User: My target is a SAM domain-containing protein from Daphnia: MPSITKEMNTSGDNLNPAKPKPKATRPKPVYLWTTYDVQKWFRRHCSDFYTVYSDKMIQNGICGRALLRMNDISLERLGIQNAEHREEIWRQITKLRLKADILEMKDMEIRCKLNQEYKA

My starting nanobody is: QVQLQESGGGLVQAGGSLRLSCTTSGLTLSTSVLSWFRQAPGEEREFVGAILGGSGVTDYADSVKGRFTISRDNAKNTFYLQMNSLKTEDTAVYYCAALQRLYGTIDDKKVYWGQGTQVTVSS

The predicted pose of the binder on its target:
Amino acid sequence: MPSITKEMNTSGDNLNPAKPKPKATRPKPVYLWTTYDVQKWFRRHCSDFYTVYSDKMIQNGICGRALLRMNDISLERLGIQNAEHREEIWRQITKLRLKADILEMKDMEIRCKLNQEYKA
Amino acid sequence: QVQLQESGGGLVQAGGSLRLSCTTSGLTLSTSVLSWFRQAPGEEREFVGAILGGSGVTDYADSVKGRFTISRDNAKNTFYLQMNSLKTEDTAVYYCAALQRLYGTIDDKKVYWGQGTQVTVSS
């Protein structure tokens, strides 16, 4: 009773862009994001703050790994002095982490199925 | 040893409500991502919603926003899915799941799954 399932790595960045694709396109994992990727995210999800703070993020080389580690203290050190702005940016970062964790949960479920099939 | 167990599934009419519970053991909810997924026959497992056990920040699939609510009771080691305005399209096996980060690093984490509970929405 063999079943064929795709193998995926732990980072969730193993996209198989065959044509036609399976039903889901996998986004690039946040920990692999460049400073450019972070700027795109910041513009899209923190648009009210983009023109004010994007330079501070560029100047400090904020890549995806750095973004995932931000907290209120690190945002203040970045030069974001307004506490309400920090709270909203922090909320968006927290949502981004949550979405990344959800993808990881999907990836680990798929990997667990593949391991069971290989050992059976 | 971490265990997750769903309860509260069953048959409900369209437009109705149902509350699922996920009872956990061996898990610290306040440091975990607590989530619900569902799987209809012949389909892949689909994300429904998640809550950060500590902060209470949530995320939901677009198909359930405004109708489903995740909550948790860390003292009872239980988290919930309140499902309102149910549609026949919500029929699926519902799974609770948790992602636990080990020792505060982003690389050390474990994911745990429940066994699933059937929800059937009839017209």
């Amino acid at each position: 009773m063999p079943s064929i399932t795709k193998e995926m790595n732990t980072s969730g960045d193993n996209l198989n862009p065959a044509k036609p694709k399976p039903k889901a396109t996998r986004p690039k994992p946040v920990y692999l994001w460049t400073t450019y990727d972070v700027q795109k995210w910041f513009r899209r999800h923190c648009s009210d703050f983009y023109t004010v703070y994007s330079d501070k993020m560029i100047q400090n080389g904020i890549c995806g790994r750095a973004l995932l580690r931000m907290n209120d203290i690190s945002l203040e050190r970045l030069g974001i002095q307004n506490a309400e702005h920090r709270e909203e940016i922090w909320r968006q970062i927290t949502k981004l982490r949550l979405k990344a964790d959800i993808l990881e949960m999907k990836d680990m479920e798929i990997r667990c199925k593949l391991n069971q099939e290989y050992k059976a | 040893q971490v265990q997750l167990q769903e309860s509260g599934g069953g048959l409900v009419q369209a437009g109705g409500s149902l509350r699922l519970s996920c009872t956990t053991s061996g898990l610290t909810l306040s440091t975990s991502v607590l989530s619900w997924f569902r799987q209809a026959p012949g389909e892949e497992r689909e994300f429904v919603g998640a809550i950060l056990g500590g902060s209470g920040v949530t995320d939901y699939a677009d198909s359930v926003k405004g109708r489903f609510t995740i909550s948790r009771d860390n003292a009872k080691n239980t988290f919930y899915l309140q499902m309102n305005s149910l549609k026949t399209e919500d029929t699926a096996v519902y799974y609770c799941a948790a992602l636990q980060r080990l020792y505060g690093t982003i690389d050390d984490k474990k994911v745990y799954w429940g066994q699933g509970t059937q929800v059937t929405v009839s017209s």

How does it sit?

Reply: It lies along a helical stretch of the target. All structures and effects here are computed predictions, not measurements. Numbering is sequential along each chain.

Binder S35, F37, L99 and V111 gather around target M105, while binder F47 and A50 meet target I102. Salt bridges join binder D59 to target K99 and binder R101 to target D101.

User: What does L102->F/K110->R do in CDR3?

Reply: Affinity is expected to stay about level, so the start remains the parent, the design each step builds on. Neither position holds a lasting target contact before or after.

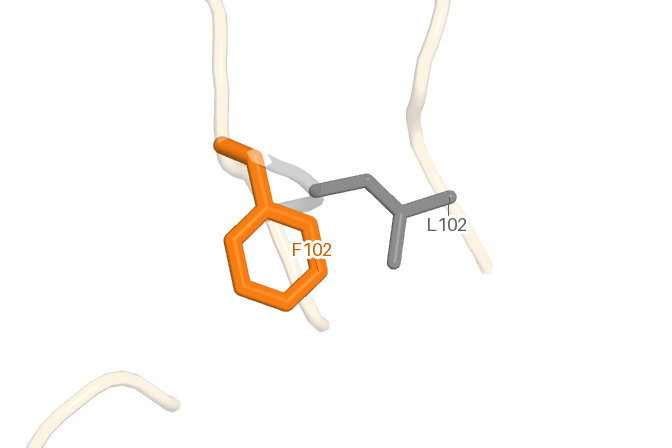
L102->F, with the old binder overlaid on the new pose, shows the old side chain in gray and the new in orange, with no target residues (blue elsewhere) in range. Throughout, dashed lines are the polar contacts of just the one model drawn; the text counts only contacts that most of the models share.

User: And D59->G/K109->V?

Reply: This is expected to reduce affinity and is dropped. In CDR2, glycine loses the salt bridge to target K99 and only grazes target L98, a plausible cost. In CDR3, valine still meets target E104, but cannot complement its charge.

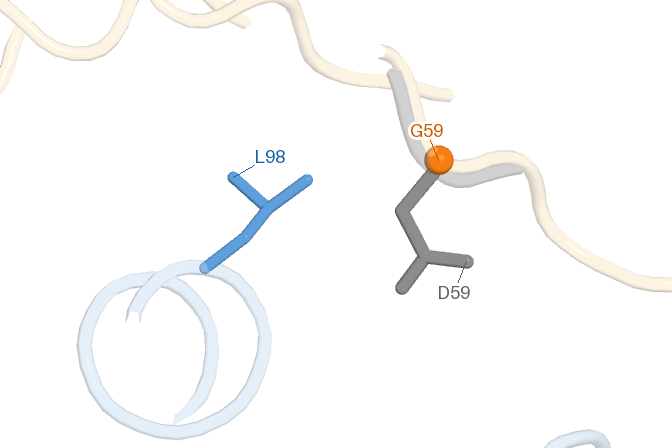
D59->G beside target L98, with the old binder overlaid.

User: What about S35->N/D59->W?

Reply: A large reduction in affinity is predicted, and the parent stays. The variant cannot be placed reliably. Removing the acid facing target K99 may hurt, as may putting a polar CDR1 amide against target M105.

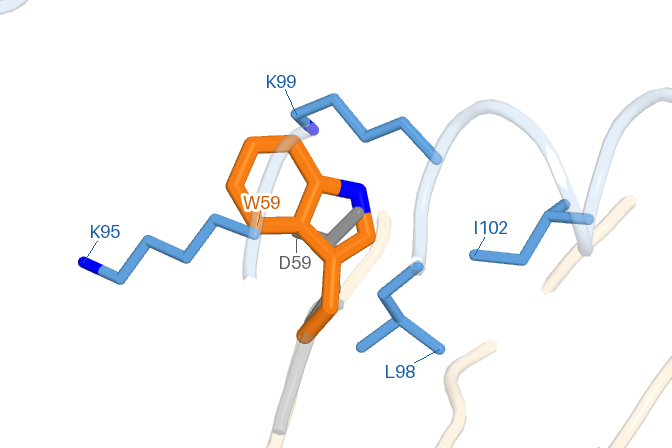
D59->W overlaid on the parent's pose, near target K95, L98, K99 and I102.

User: How does D59->P/L99->F fare?

Reply: It is expected to reduce affinity sharply and is discarded. No dependable pose emerges. Proline removes the charge and constrains the backbone, while phenylalanine might crowd target D101 and M105, where the CDR3 leucine rests.

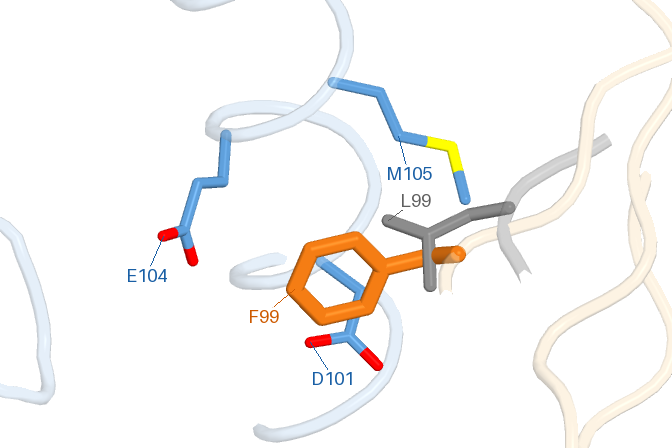
L99->F with target D101, E104 and M105.

User: What happens with L52->V/S55->L in CDR2?

Reply: This step is expected to enhance affinity and becomes the parent. Valine keeps the contact with target L98, and leucine reaches target W90 and R91, where serine had no stable partner. The added hydrophobic packing probably helps, though binder R45 also gains a salt bridge to target E109.

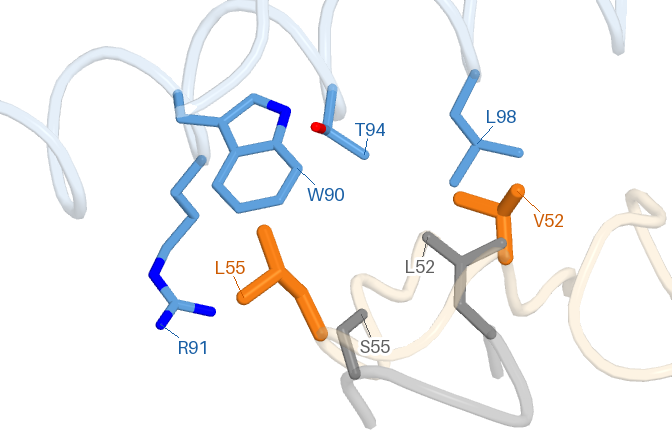
L52->V/S55->L with target W90, R91, T94 and L98.

User: And S35->N/V57->L?

Reply: Predicted affinity falls steeply, so neither is kept. In the parent, S35 brushes target M105 and CDR2's V57 rests against target T94 and K95. The variant's placement is too uncertain to explain the loss, although N35 has now accompanied two large drops.

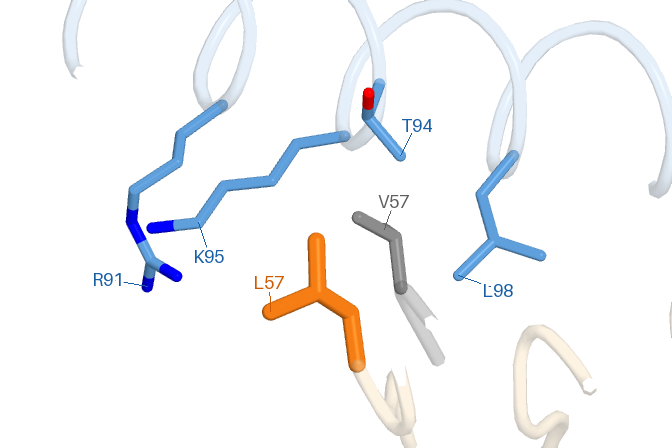
V57->L with target R91, T94, K95 and L98.

User: What of K109->Q/Y112->K in CDR3?

Reply: The pair is expected to reduce affinity, leaving the parent in place. Binder K109 forms a salt bridge with target E104 in this parent, whereas neutral glutamine only skims target M108. That lost pairing is the likelier cause, since position 112 has no steady contact either way.

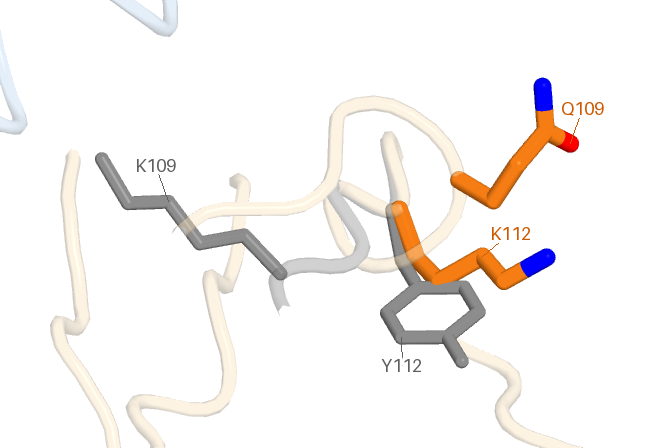
K109->Q/Y112->K with the old binder overlaid and no target residue in range.

User: How about V52->D/I57 in place of valine, written V52->D/V57->I?

Reply: Enhanced affinity is predicted, and both carry forward. Aspartate trades target L98 for the more polar T94. Isoleucine keeps target T94 and K95 and extends to R91, whose long side chain offers carbon to pack against. Either substitution could supply the gain.

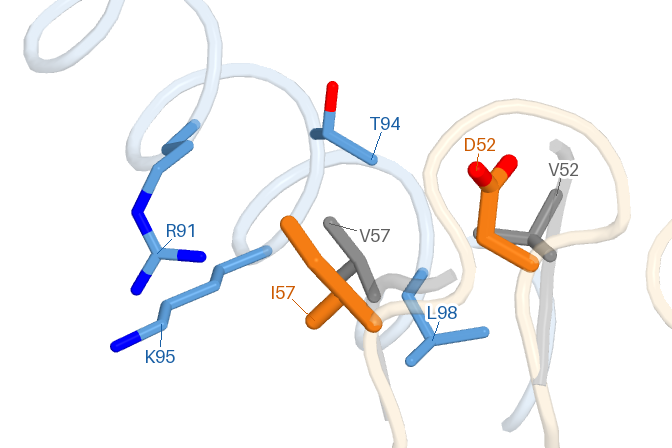
V52->D/V57->I with target R91, T94, K95 and L98.

User: What does L55->D/K109->G do?

Reply: It is expected to reduce affinity greatly and is set aside. Aspartate gives up leucine's packing against target W90, and glycine loses salt bridges to target D101 and E104. Binder D52 and I57 also shed contacts, suggesting that CDR2 loosens more broadly.

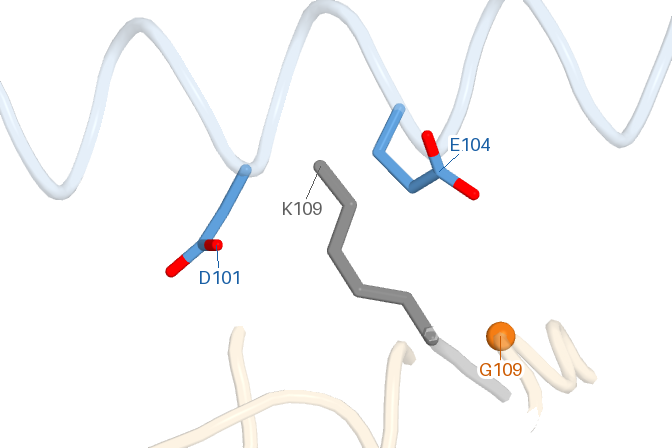
K109->G with target D101 and E104.

User: And G54->L/I106->Y?

Reply: Predicted affinity hardly moves, so the parent stands. In CDR2, leucine adds a contact with target W90. In CDR3, tyrosine keeps target L68 but loses target Y31. The effects may cancel, or both may be small.

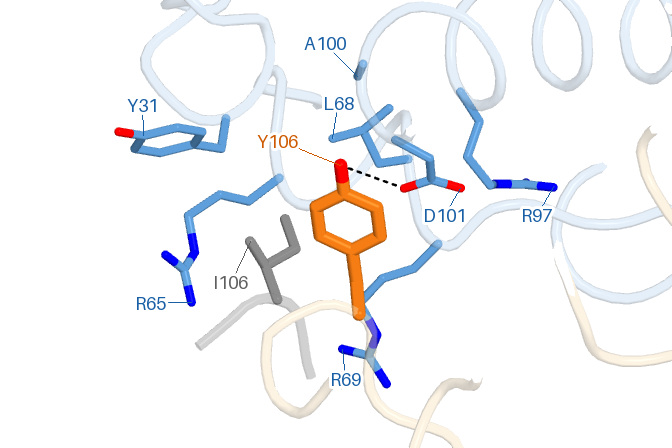
I106->Y with target Y31, R65, L68, R69, R97, A100 and D101.

User: What about I106->Y/D108->Y?

Reply: No real change in affinity is expected, and neither is adopted. Neither CDR3 tyrosine settles against the target, suggesting that isoleucine's contacts with target Y31 and L68 are dispensable here.

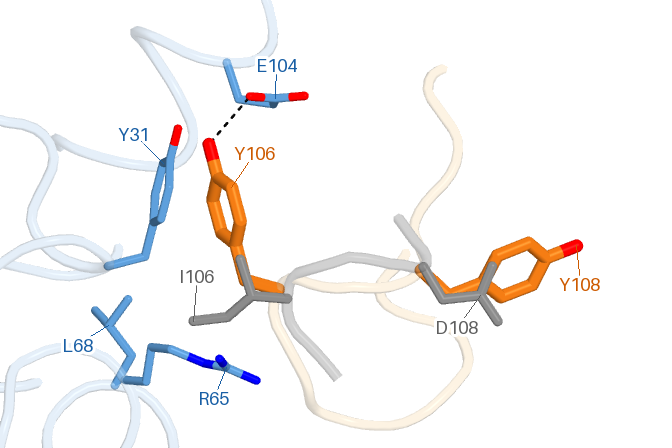
I106->Y/D108->Y with target Y31, R65, L68 and E104.

User: How does V33->M/I57->H turn out?

Reply: This step is expected to reduce affinity substantially, so the parent holds. In CDR1, methionine keeps target L98 and D101 and adds I102 and M105, while histidine retains isoleucine's partners. These contacts do not explain the drop, though crowding is possible.

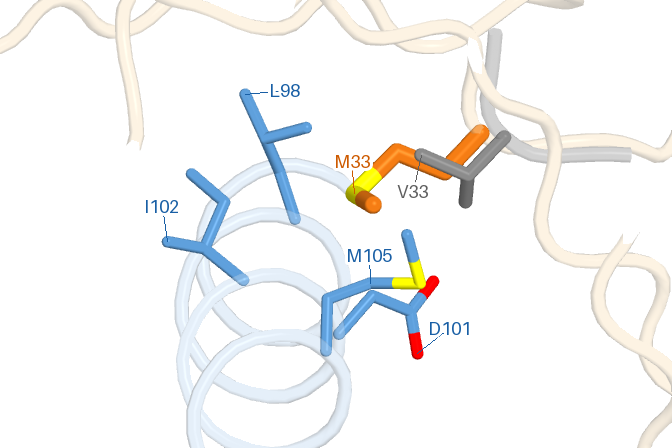
V33->M with target L98, D101, I102 and M105.

User: And A50->L/L55->Q in CDR2?

Reply: Modelled affinity is much reduced, and both are dropped. Without a trustworthy pose, the reasons are tentative. Leucine may overfill alanine's place against target I102, and polar glutamine may cover target W90 poorly.

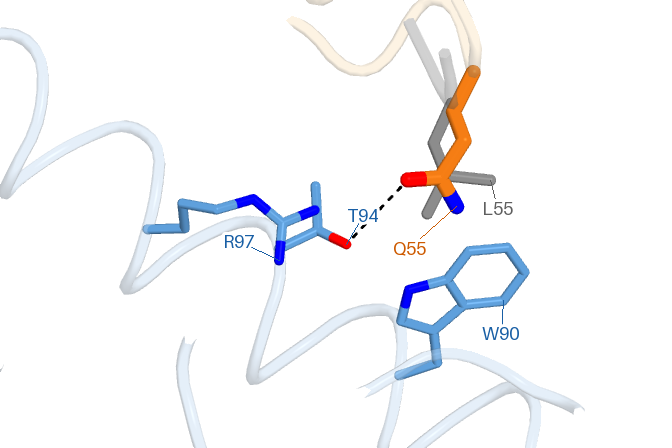
L55->Q with target W90, T94 and R97.

User: What comes of S35->W/I106->Y?

Reply: Expected affinity is about the same, so the parent remains. Tryptophan spreads from target M105 to D101 and I102, and tyrosine adds a hydrogen bond to target D101. Binder V33, A50 and L99 lose contacts, however, perhaps offsetting those gains.

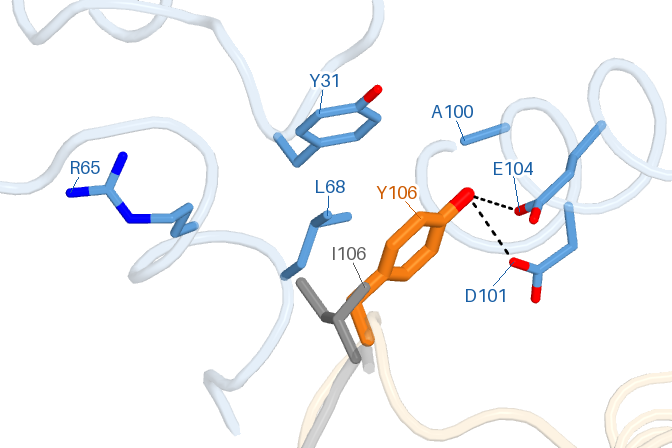
I106->Y with target Y31, R65, L68, A100, D101 and E104.

User: How about L55->A/V111->L?

Reply: The pair is predicted to leave affinity largely unchanged and is not kept. Alanine still touches target W90 but loses T94, so a small nonpolar residue seems tolerable in this combination. In CDR3, leucine meets target M105 and M108, as valine does.

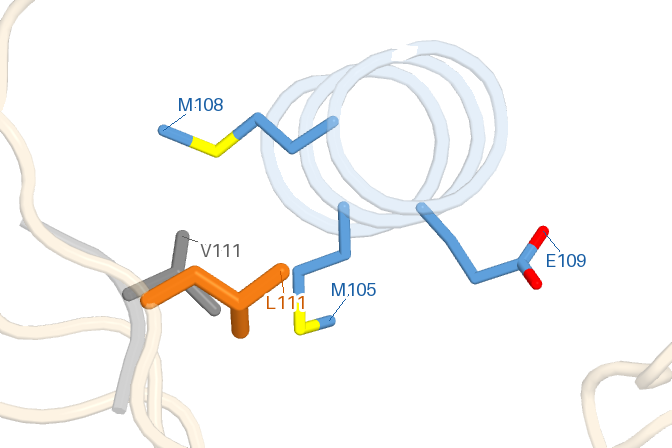
V111->L with target M105, M108 and E109.

User: And G54->L/V111->L?

Reply: Together they are expected to enhance affinity, giving a new parent. Binder L54 reaches target W90, which glycine does not, and L111 stays against target M105 and M108. Binder L99 gains target M108, though R45 loses its salt bridge. Fuller hydrophobic packing may be responsible, but each substitution has also appeared in a neutral pair, so neither earns sole credit.

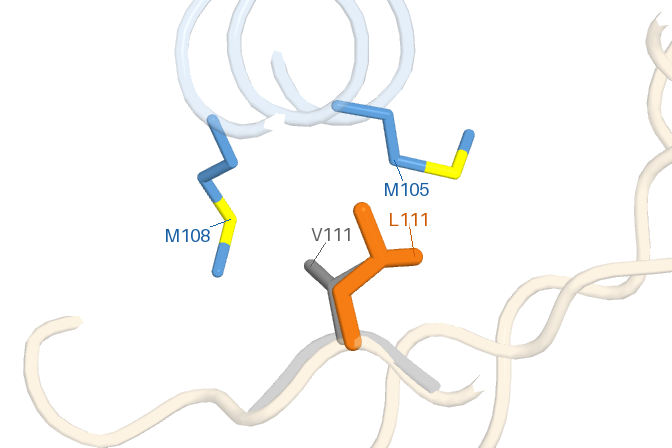
V111->L with target M105 and M108.

User: What does D52->Q/I106->R do?

Reply: Reduced affinity is expected, so the parent is retained. Glutamine still meets target T94, but arginine loses isoleucine's packing against target R65 and L68. Repulsion from R65 is plausible, though removing the acid at binder position 52 may also matter.

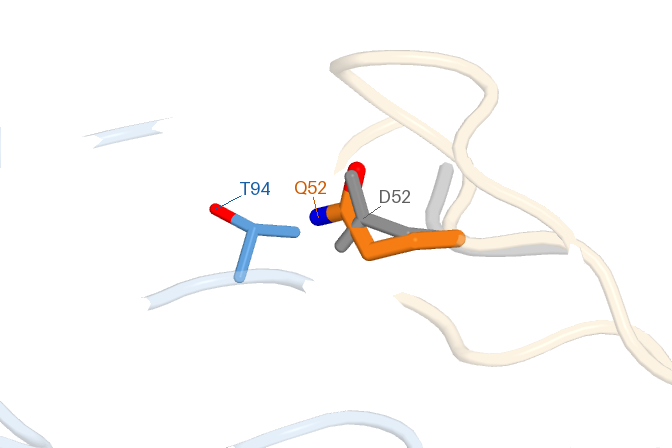
D52->Q beside target T94.

User: And D52->G/D59->G?

Reply: This is expected to reduce affinity severely and is discarded. Both glycines merely brush target L98, giving up packing against target T94 and I102 and the salt bridge to target K99. Binder L54 also leaves target W90, so a more flexible CDR2 may sit less securely.

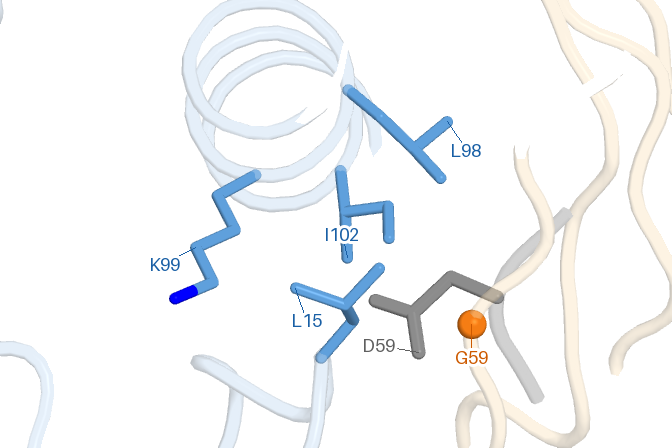
D59->G with target L15, L98, K99 and I102.

User: Which design comes out best overall?

Reply: The one carrying L52->D/G54->L/S55->L/V57->I/V111->L. Its interface is confidently modelled, and its predicted affinity is greatly enhanced over the start.

Its sequence is: QVQLQESGGGLVQAGGSLRLSCTTSGLTLSTSVLSWFRQAPGEEREFVGAIDGLLGITDYADSVKGRFTISRDNAKNTFYLQMNSLKTEDTAVYYCAALQRLYGTIDDKKLYWGQGTQVTVSS

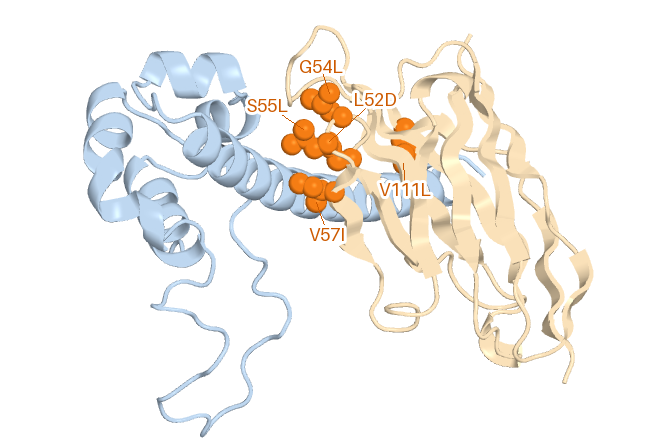
The whole final complex, with the target pale blue, the binder pale orange and side chains that differ from the start as orange spheres.

User: What does this target want from a binder?

Reply: The predictions favor hydrophobic cover along its helical face. Binder L54 and L55 cover target W90, and binder I57 lies against target R91, T94 and K95, with binder D52 also meeting T94. Further along, binder F47 and A50 meet target I102, while binder L99 and L111 cover target M105 and M108.

They also favor matched charges: an acid at binder position 59 for target K99, and lysine at binder position 109 for target D101 and E104. Every step replacing either lowers predicted affinity.

On the binder, they suggest avoiding polar replacements for L55, asparagine at 35, arginine at 106 and extra bulk at 33 or 50. Shape may matter at 57, where leucine and histidine both accompany large losses. Because the substitutions all come in pairs, these single-position preferences remain inferences.